# Nanobody recognition of a Proteus Rap1a/Tai family immunity protein

The target was a Rap1a/Tai family immunity protein from Proteus.

Target sequence: MKKIIFLILLTISPSAFSSAYTAGEIKRFAIASNKAYTKGELSNKELMEASIFQGYVAGIYDSGEGIYYCPPIDATLVTLNKGVIKYILNNRVPDSSSGMSLVVKSLMSAFPCGR

Starting nanobody, numbered sequentially along the chain: DVQLVESGGGLVQAGGSLRVSCAASGRTSRIYAMGWFRQAPGKEREFVAAISSSGGSTYYADSVKGRFTISRDSAKNTVYLQMNSLKPEDTAVYYCAASSYLVFFPGRYRRAYDYWGQGTQVTVSS

In silico complex, binder last:
Amino acid sequence: MKKIIFLILLTISPSAFSSAYTAGEIKRFAIASNKAYTKGELSNKELMEASIFQGYVAGIYDSGEGIYYCPPIDATLVTLNKGVIKYILNNRVPDSSSGMSLVVKSLMSAFPCGR
Amino acid sequence: DVQLVESGGGLVQAGGSLRVSCAASGRTSRIYAMGWFRQAPGKEREFVAAISSSGGSTYYADSVKGRFTISRDSAKNTVYLQMNSLKPEDTAVYYCAASSYLVFFPGRYRRAYDYWGQGTQVTVSS
Repeated sequence: MKKIIFLILLTISPSAFSSAYTAGEIKRFAIASNKAYTKGELSNKELMEASIFQGYVAGIYDSGEGIYYCPPIDATLVTLNKGVIKYILNNRVPDSSSGMSLVVKSLMSAFPCGR
Repeated sequence: DVQLVESGGGLVQAGGSLRVSCAASGRTSRIYAMGWFRQAPGKEREFVAAISSSGGSTYYADSVKGRFTISRDSAKNTVYLQMNSLKPEDTAVYYCAASSYLVFFPGRYRRAYDYWGQGTQVTVSS
């Protein structure tokens, strides 16, 4: 459910975006990142997209580690990125929704804090 | 799987030089960066140097700039750390690390490294 001034109409959404990327963009970047882990040869566009994905996930992780998500102390960025990719594959996330929310929910699902 | 084996550690006098090597074997086509970290007794593991596989970009911790040089022999999947002008504070276990994470970030981030060697001891006496 959302904030927004026009709460009378449930026919949202603006998922109010304070996020640099939409979920649809994050999914596209995640595909490029997954290709880097499996196939190893990327076009210049794919390399840029994979790098954006990997940096975005790392930044969101650093902002909430120990508060929202609690991976093992030795978890690597590869592990975090794969957690987000797994969430995308197992859940239907509307493309117009927040890319930040997608990453946060992914990390919370993959690495729940014990409390 | 990637396996990393360090060699070349030892005892050296302050002001001396030493070269450590790290040989990578296994699925090395997935390695996008290699680097060195070190851990002194009672301290956290800290970044020393890194080299990317894609462009020869190198990164150094401020404490080793100008004294240490990282290099790579791609034909042998081997990374070298040449350590000159060694100081007692350089005494540590030196760990080789490799990353299957993309190379478009600074090489100092420990979580970016998903393969680690067993370490080689470097001891610098006064």

All structures and binding outcomes here were computed, and none was measured experimentally.

## Round 1: Tyr101Trp and Leu102Ile

The nanobody substitutions Tyr101Trp and Leu102Ile, both in CDR3, were predicted to be damaging. Tyr101 had rested against the target's Gln54, Leu77, Val78 and Asn81, and Leu102 against its Ala36, Leu47, Ala50 and Gln54. The variant could not be placed reliably, leaving the cause unclear, and the starting design remained the current lead.

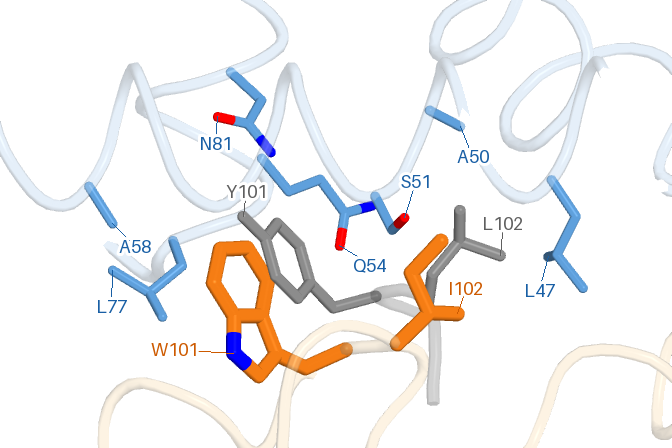
Tyr101Trp and Leu102Ile near target Leu47, Gln54 and Leu77, with old side chains gray, new ones orange and target residues blue. Only one of the repeated predictions is pictured each time, with dashes for its possible hydrogen bonds; the text goes by what most predictions agree on, which may be fewer bonds.

## Round 2: Tyr101Val and Arg111Ser

With Tyr101Val and Arg111Ser, predicted affinity fell, and both were dropped. In CDR3, Arg111 had formed a salt bridge with the target's Glu65 and hydrogen bonds to its Tyr61 and the backbone of Ile73, Ala75 and Leu77. No dependable binding geometry emerged, plausibly because serine lacks arginine's reach and charge, although valine also removed an aromatic surface.

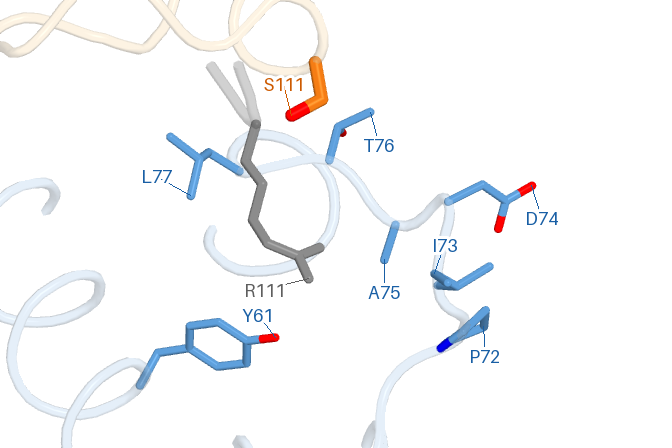
Arg111Ser near target Tyr61, Ile73, Ala75 and Leu77.

## Round 3: Arg30Ser and Tyr101Phe

Arg30Ser and Tyr101Phe were predicted to be tolerated, without displacing the current lead. In CDR1, Arg30 had hydrogen-bonded to the target backbone at Tyr37 and Thr38, whereas serine only grazed Tyr37. Phe101 kept most of tyrosine's packing, apart from target Val78. Neither those bonds nor the tyrosine hydroxyl appeared essential.

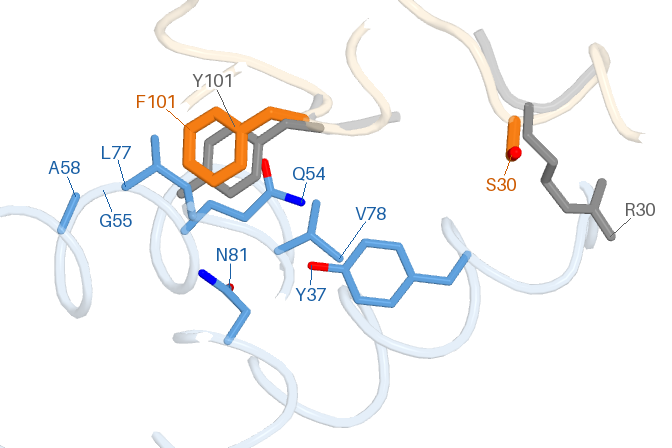
Arg30Ser and Tyr101Phe near target Tyr37, Gln54 and Leu77.

## Round 4: Arg30Leu and Ser100Gln

Predicted affinity rose with Arg30Leu and Ser100Gln, and this variant became the current lead. Leu30 traded arginine's hydrogen bonds for packing along the target's Tyr37, Thr38 and Lys39. In CDR3, Gln100 lay against target Tyr37, which serine had hardly reached, and the binder's Arg27 gained a hydrogen bond to the target's Thr38 backbone. Fuller coverage of this helix end may have helped, though neither substitution was isolated.

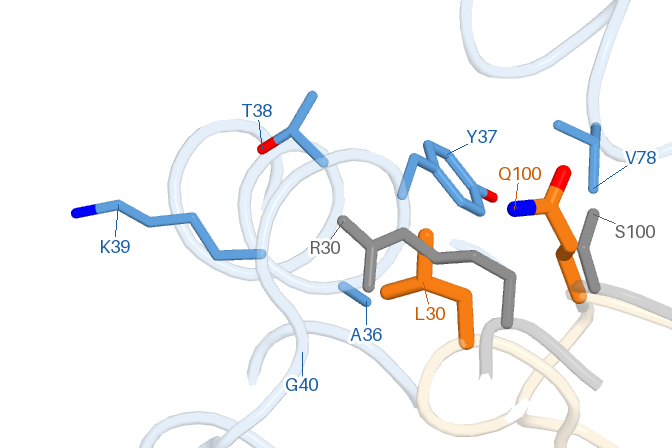
Arg30Leu and Ser100Gln near target Tyr37, Thr38 and Lys39.

## Round 5: Val103Leu and Arg111Pro

The variant carrying Val103Leu and Arg111Pro was predicted to bind far worse and was discarded. Val103, in CDR3, had contacted the target's Ser51 and Gln54. The new complex was too uncertain to interpret, but proline lacks both a charge and a backbone amide hydrogen, so it could plausibly have dismantled Arg111's polar network.

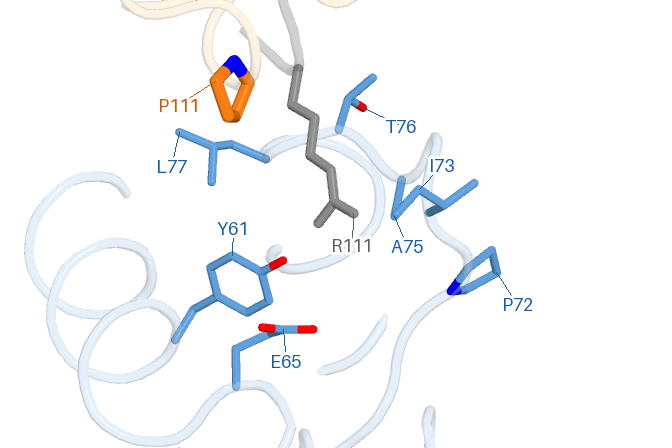
Arg111Pro near target Tyr61, Glu65 and Leu77.

## Round 6: Leu30Met and Arg111Leu

Leu30Met with Arg111Leu decreased predicted affinity, so the current lead stood. Leu111 kept the main-chain hydrogen bond with target Leu77, but its hydrocarbon side chain could not replace the salt bridge or the other hydrogen bonds. Met30 lost contact with target Lys39, and the binder's Arg27 and Val103 also lost hydrogen bonds.

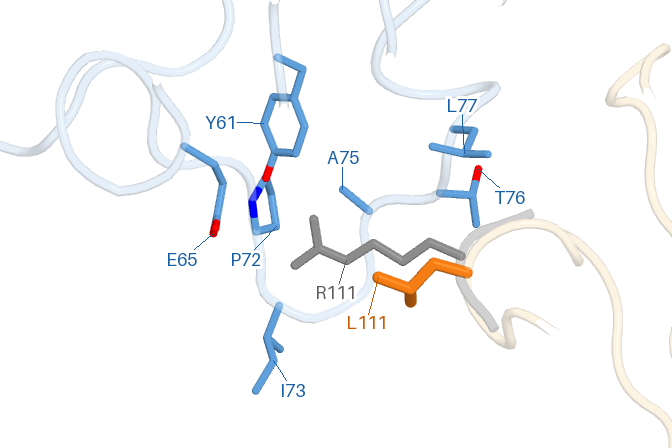
Arg111Leu near target Tyr61, Glu65 and Leu77.

## Round 7: Arg111Phe and Asp114Leu

Arg111Phe and Asp114Leu were predicted to be severely damaging and were not kept. Asp114, in CDR3, had hydrogen-bonded to the target's Thr76 and touched its Val78. The variant had no trustworthy placement, perhaps because neighboring polar anchors had both become hydrophobic.

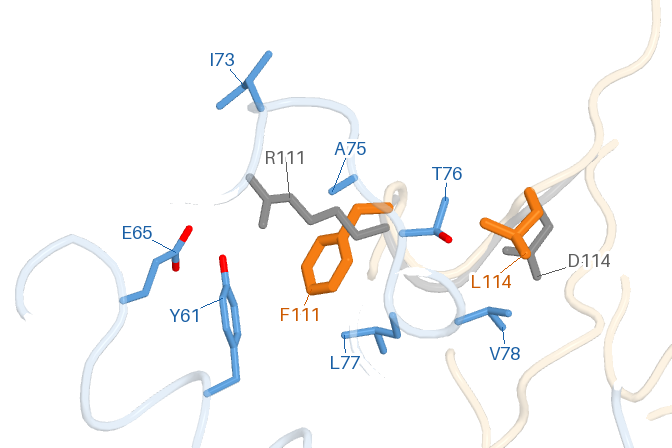
Arg111Phe and Asp114Leu laid onto the earlier design's pose, near target Glu65, Thr76 and Val78.

## Round 8: Tyr32Leu and Tyr101Leu

Predicted affinity decreased with Tyr32Leu and Tyr101Leu, leaving the current lead unchanged. In CDR1, Tyr32 had packed against target Ala36 and hydrogen-bonded to its backbone, while leucine made no lasting contact. The binder's Leu30 also lost its packing against target Tyr37 and Thr38. Leu101 preserved tyrosine's packing, though not its hydrogen bond to the target's Gln54 backbone, so loosening of CDR1 seemed the likelier cause.

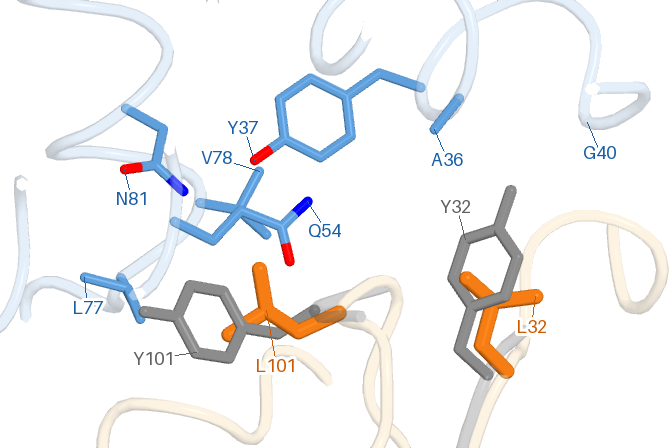
Tyr32Leu and Tyr101Leu near target Ala36, Gln54 and Leu77.

## Round 9: Tyr109Leu

Tyr109Leu, in CDR3, was predicted to be advantageous and entered the current lead. Tyrosine had leaned on target Leu77, whereas leucine had no persistent partner. The binder's Val103 and Arg111 also shed some interactions, so the contacts did not explain the gain.

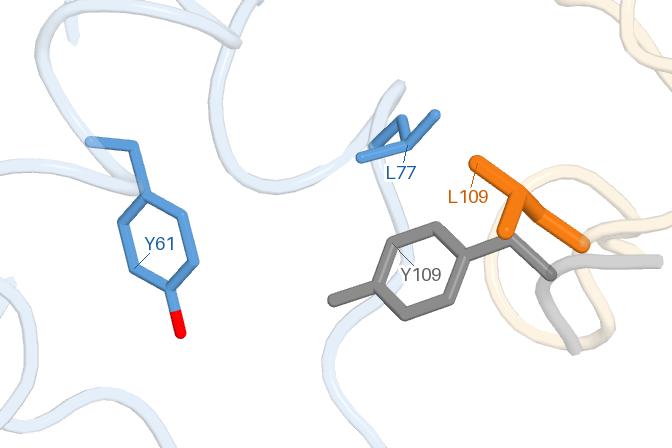
Tyr109Leu near target Tyr61 and Leu77.

## Round 10: Tyr101Leu and Val103Ile

Tyr101Leu and Val103Ile left predicted affinity about level and were not adopted. Leu101 held the target's Leu77 and Val78 but let go of Gln54. Ile103 packed against the target's Ser51 and Gln54, which valine had only brushed, and bonded to Gln54 through its backbone. These changes may have offset each other.

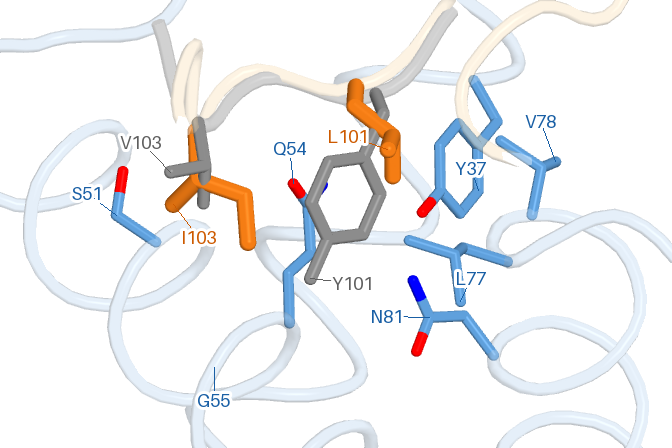
Tyr101Leu and Val103Ile near target Ser51, Gln54 and Leu77.

## Round 11: Tyr101His and Arg111Ile

With Tyr101His and Arg111Ile, the nanobody was predicted to bind worse, and the current lead was retained. His101 hydrogen-bonded to target Gln54 but lost Val78. Ile111 kept the main-chain bond with target Leu77 while exchanging packing on Tyr61 for Thr76. Either a more polar ring on a nonpolar patch or the loss of arginine's reach could have been responsible.

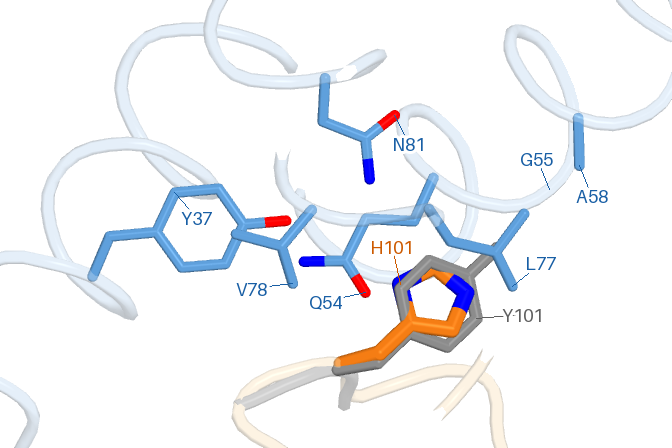
Tyr101His near target Gln54, Leu77 and Val78.

## Round 12: Leu30Met and Arg111Pro

Predicted affinity fell sharply with Leu30Met and Arg111Pro, and the pair was set aside. No credible complex was obtained. The methionine had still allowed one alongside Leu111 in round 6, which pointed toward proline, possibly through disruption of the main-chain bond with target Leu77.

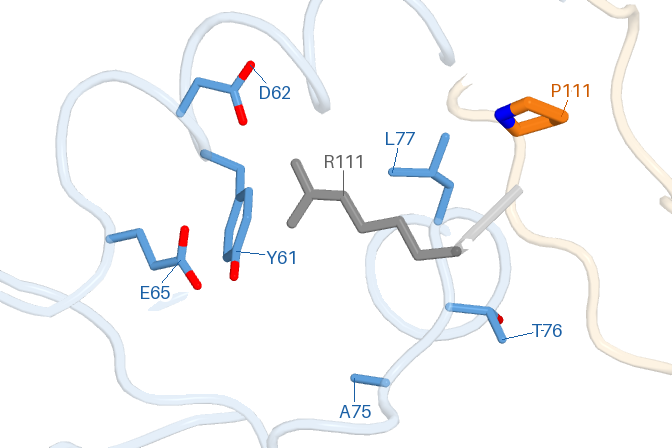
Arg111Pro laid onto the earlier design's pose, near target Tyr61, Glu65 and Leu77.

## Round 13: Ser29Asn and Tyr101Trp

Ser29Asn and Tyr101Trp increased predicted affinity, and both joined the current lead. In CDR1, Asn29 hydrogen-bonded to the target's Lys39 backbone, where the shorter serine had made no stable contact. Trp101 kept the packing on target Gln54, Leu77 and Val78 without tyrosine's hydrogen bond, while the binder's Gln100 reached target Val78 and Lys82. These added contacts may have supplied the gain.

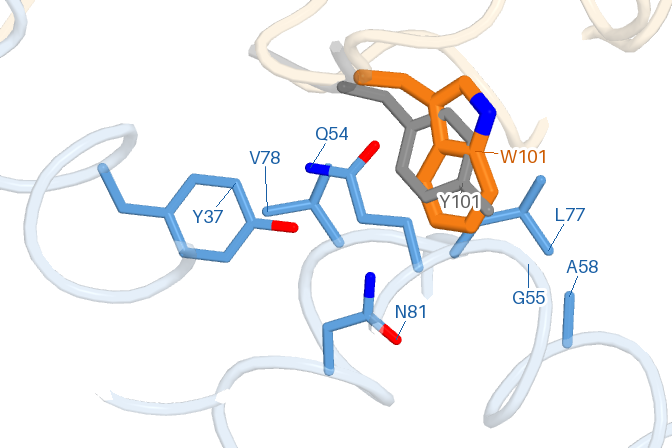
Tyr101Trp near target Gln54, Leu77 and Val78.

## Round 14: Trp101Leu and Leu102Ile

Trp101Leu together with Leu102Ile was predicted to be advantageous, giving a new current lead. Leu101 covered the same target residues as tryptophan, suggesting that a ring was unnecessary. Ile102 kept the target's Ala36 and Leu47 and the backbone bond to Gln54, but packed less widely. The binder's Val103 gained a backbone bond to target Gln54, while Gln100 lost its recent contacts, so the net benefit had no obvious source.

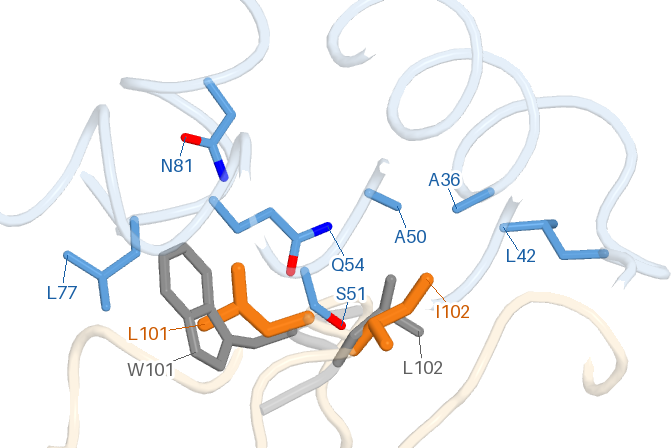
Trp101Leu and Leu102Ile near target Ala36, Gln54 and Leu77.

## Round 15: Val103Arg and Gly107Ala

Predicted affinity rose with Val103Arg and Gly107Ala, which were carried forward. Arg103 packed against target Leu47 instead of Ser51, presumably through its long aliphatic stem, and kept the backbone bond to Gln54. Like glycine, Ala107 made no sustained target contact, but it may have stiffened CDR3, where Leu109 now met target Leu77. The two contributions could not be separated.

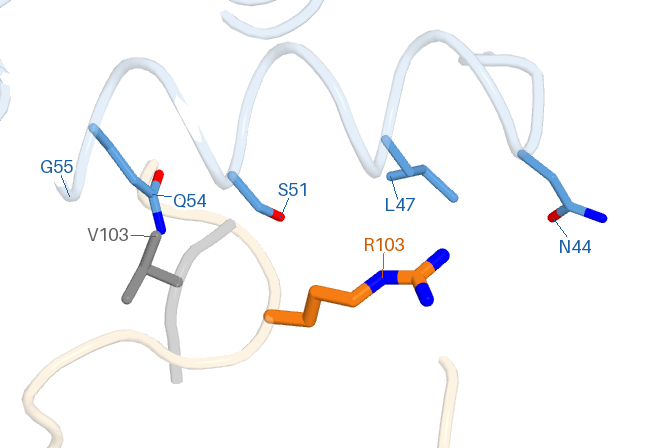
Val103Arg near target Leu47, Ser51 and Gln54.

## Round 16: Ile102Tyr and Leu109Met

The Ile102Tyr and Leu109Met variant was predicted to bind worse and was not retained. Ile102 had nestled against the target's Leu47, Ala50 and Ser51. Tyrosine kept only Leu47 and the backbone bond to Gln54, while Met109 touched target Leu77 as leucine had. The ring was probably too bulky for this part of the helix.

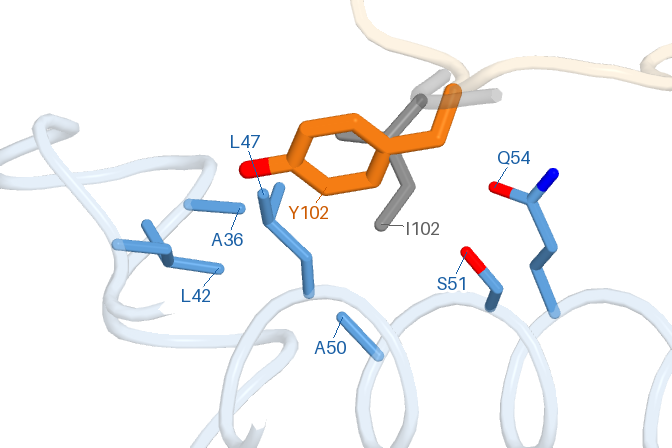
Ile102Tyr near target Leu47, Ala50 and Ser51.

## What the predictions favor

The best design came from round 15. It carried Ser29Asn, Arg30Leu, Ser100Gln, Tyr101Leu, Leu102Ile, Val103Arg, Gly107Ala and Tyr109Leu, had a confidently modelled interface, and was predicted to bind far better than the starting nanobody.

Final sequence: DVQLVESGGGLVQAGGSLRVSCAASGRTNLIYAMGWFRQAPGKEREFVAAISSSGGSTYYADSVKGRFTISRDSAKNTVYLQMNSLKPEDTAVYYCAASQLIRFFPARLRRAYDYWGQGTQVTVSS

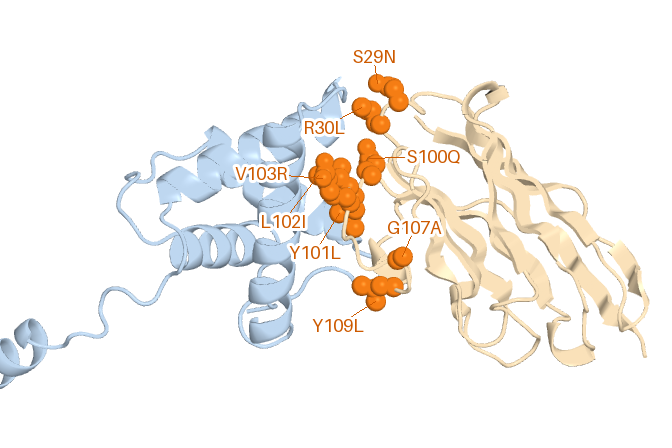
The final complex, with the target pale blue, the binder pale orange and side chains that differ from the start as orange spheres.

Along the target's Ala36 to Lys39, the predictions favored hydrogen bonds to the backbone from the binder's Arg27, Asn29 and Tyr32, with Leu30 and Gln100 packing alongside.

At the center, they favored a hydrophobic binder residue at 101 against target Leu77 and Val78, where leucine sufficed, and a compact aliphatic one at 102 against Leu47, Ala50 and Ser51. The backbone of binder residues 102 and 103 bonded to target Gln54, with Arg103 reaching Leu47. At binder position 109, leucine was preferred to tyrosine.

At the polar edge, they favored the binder's Arg111, engaging target Tyr61, Glu65, Ala75 and Leu77, and Asp114, bonding to Thr76. Every variant lacking Arg111 fared worse, although each carried a second substitution. The changes to avoid were replacing that arginine, especially with proline, and, on thinner evidence, giving up Tyr32 or Asp114 or placing a bulky ring at 102.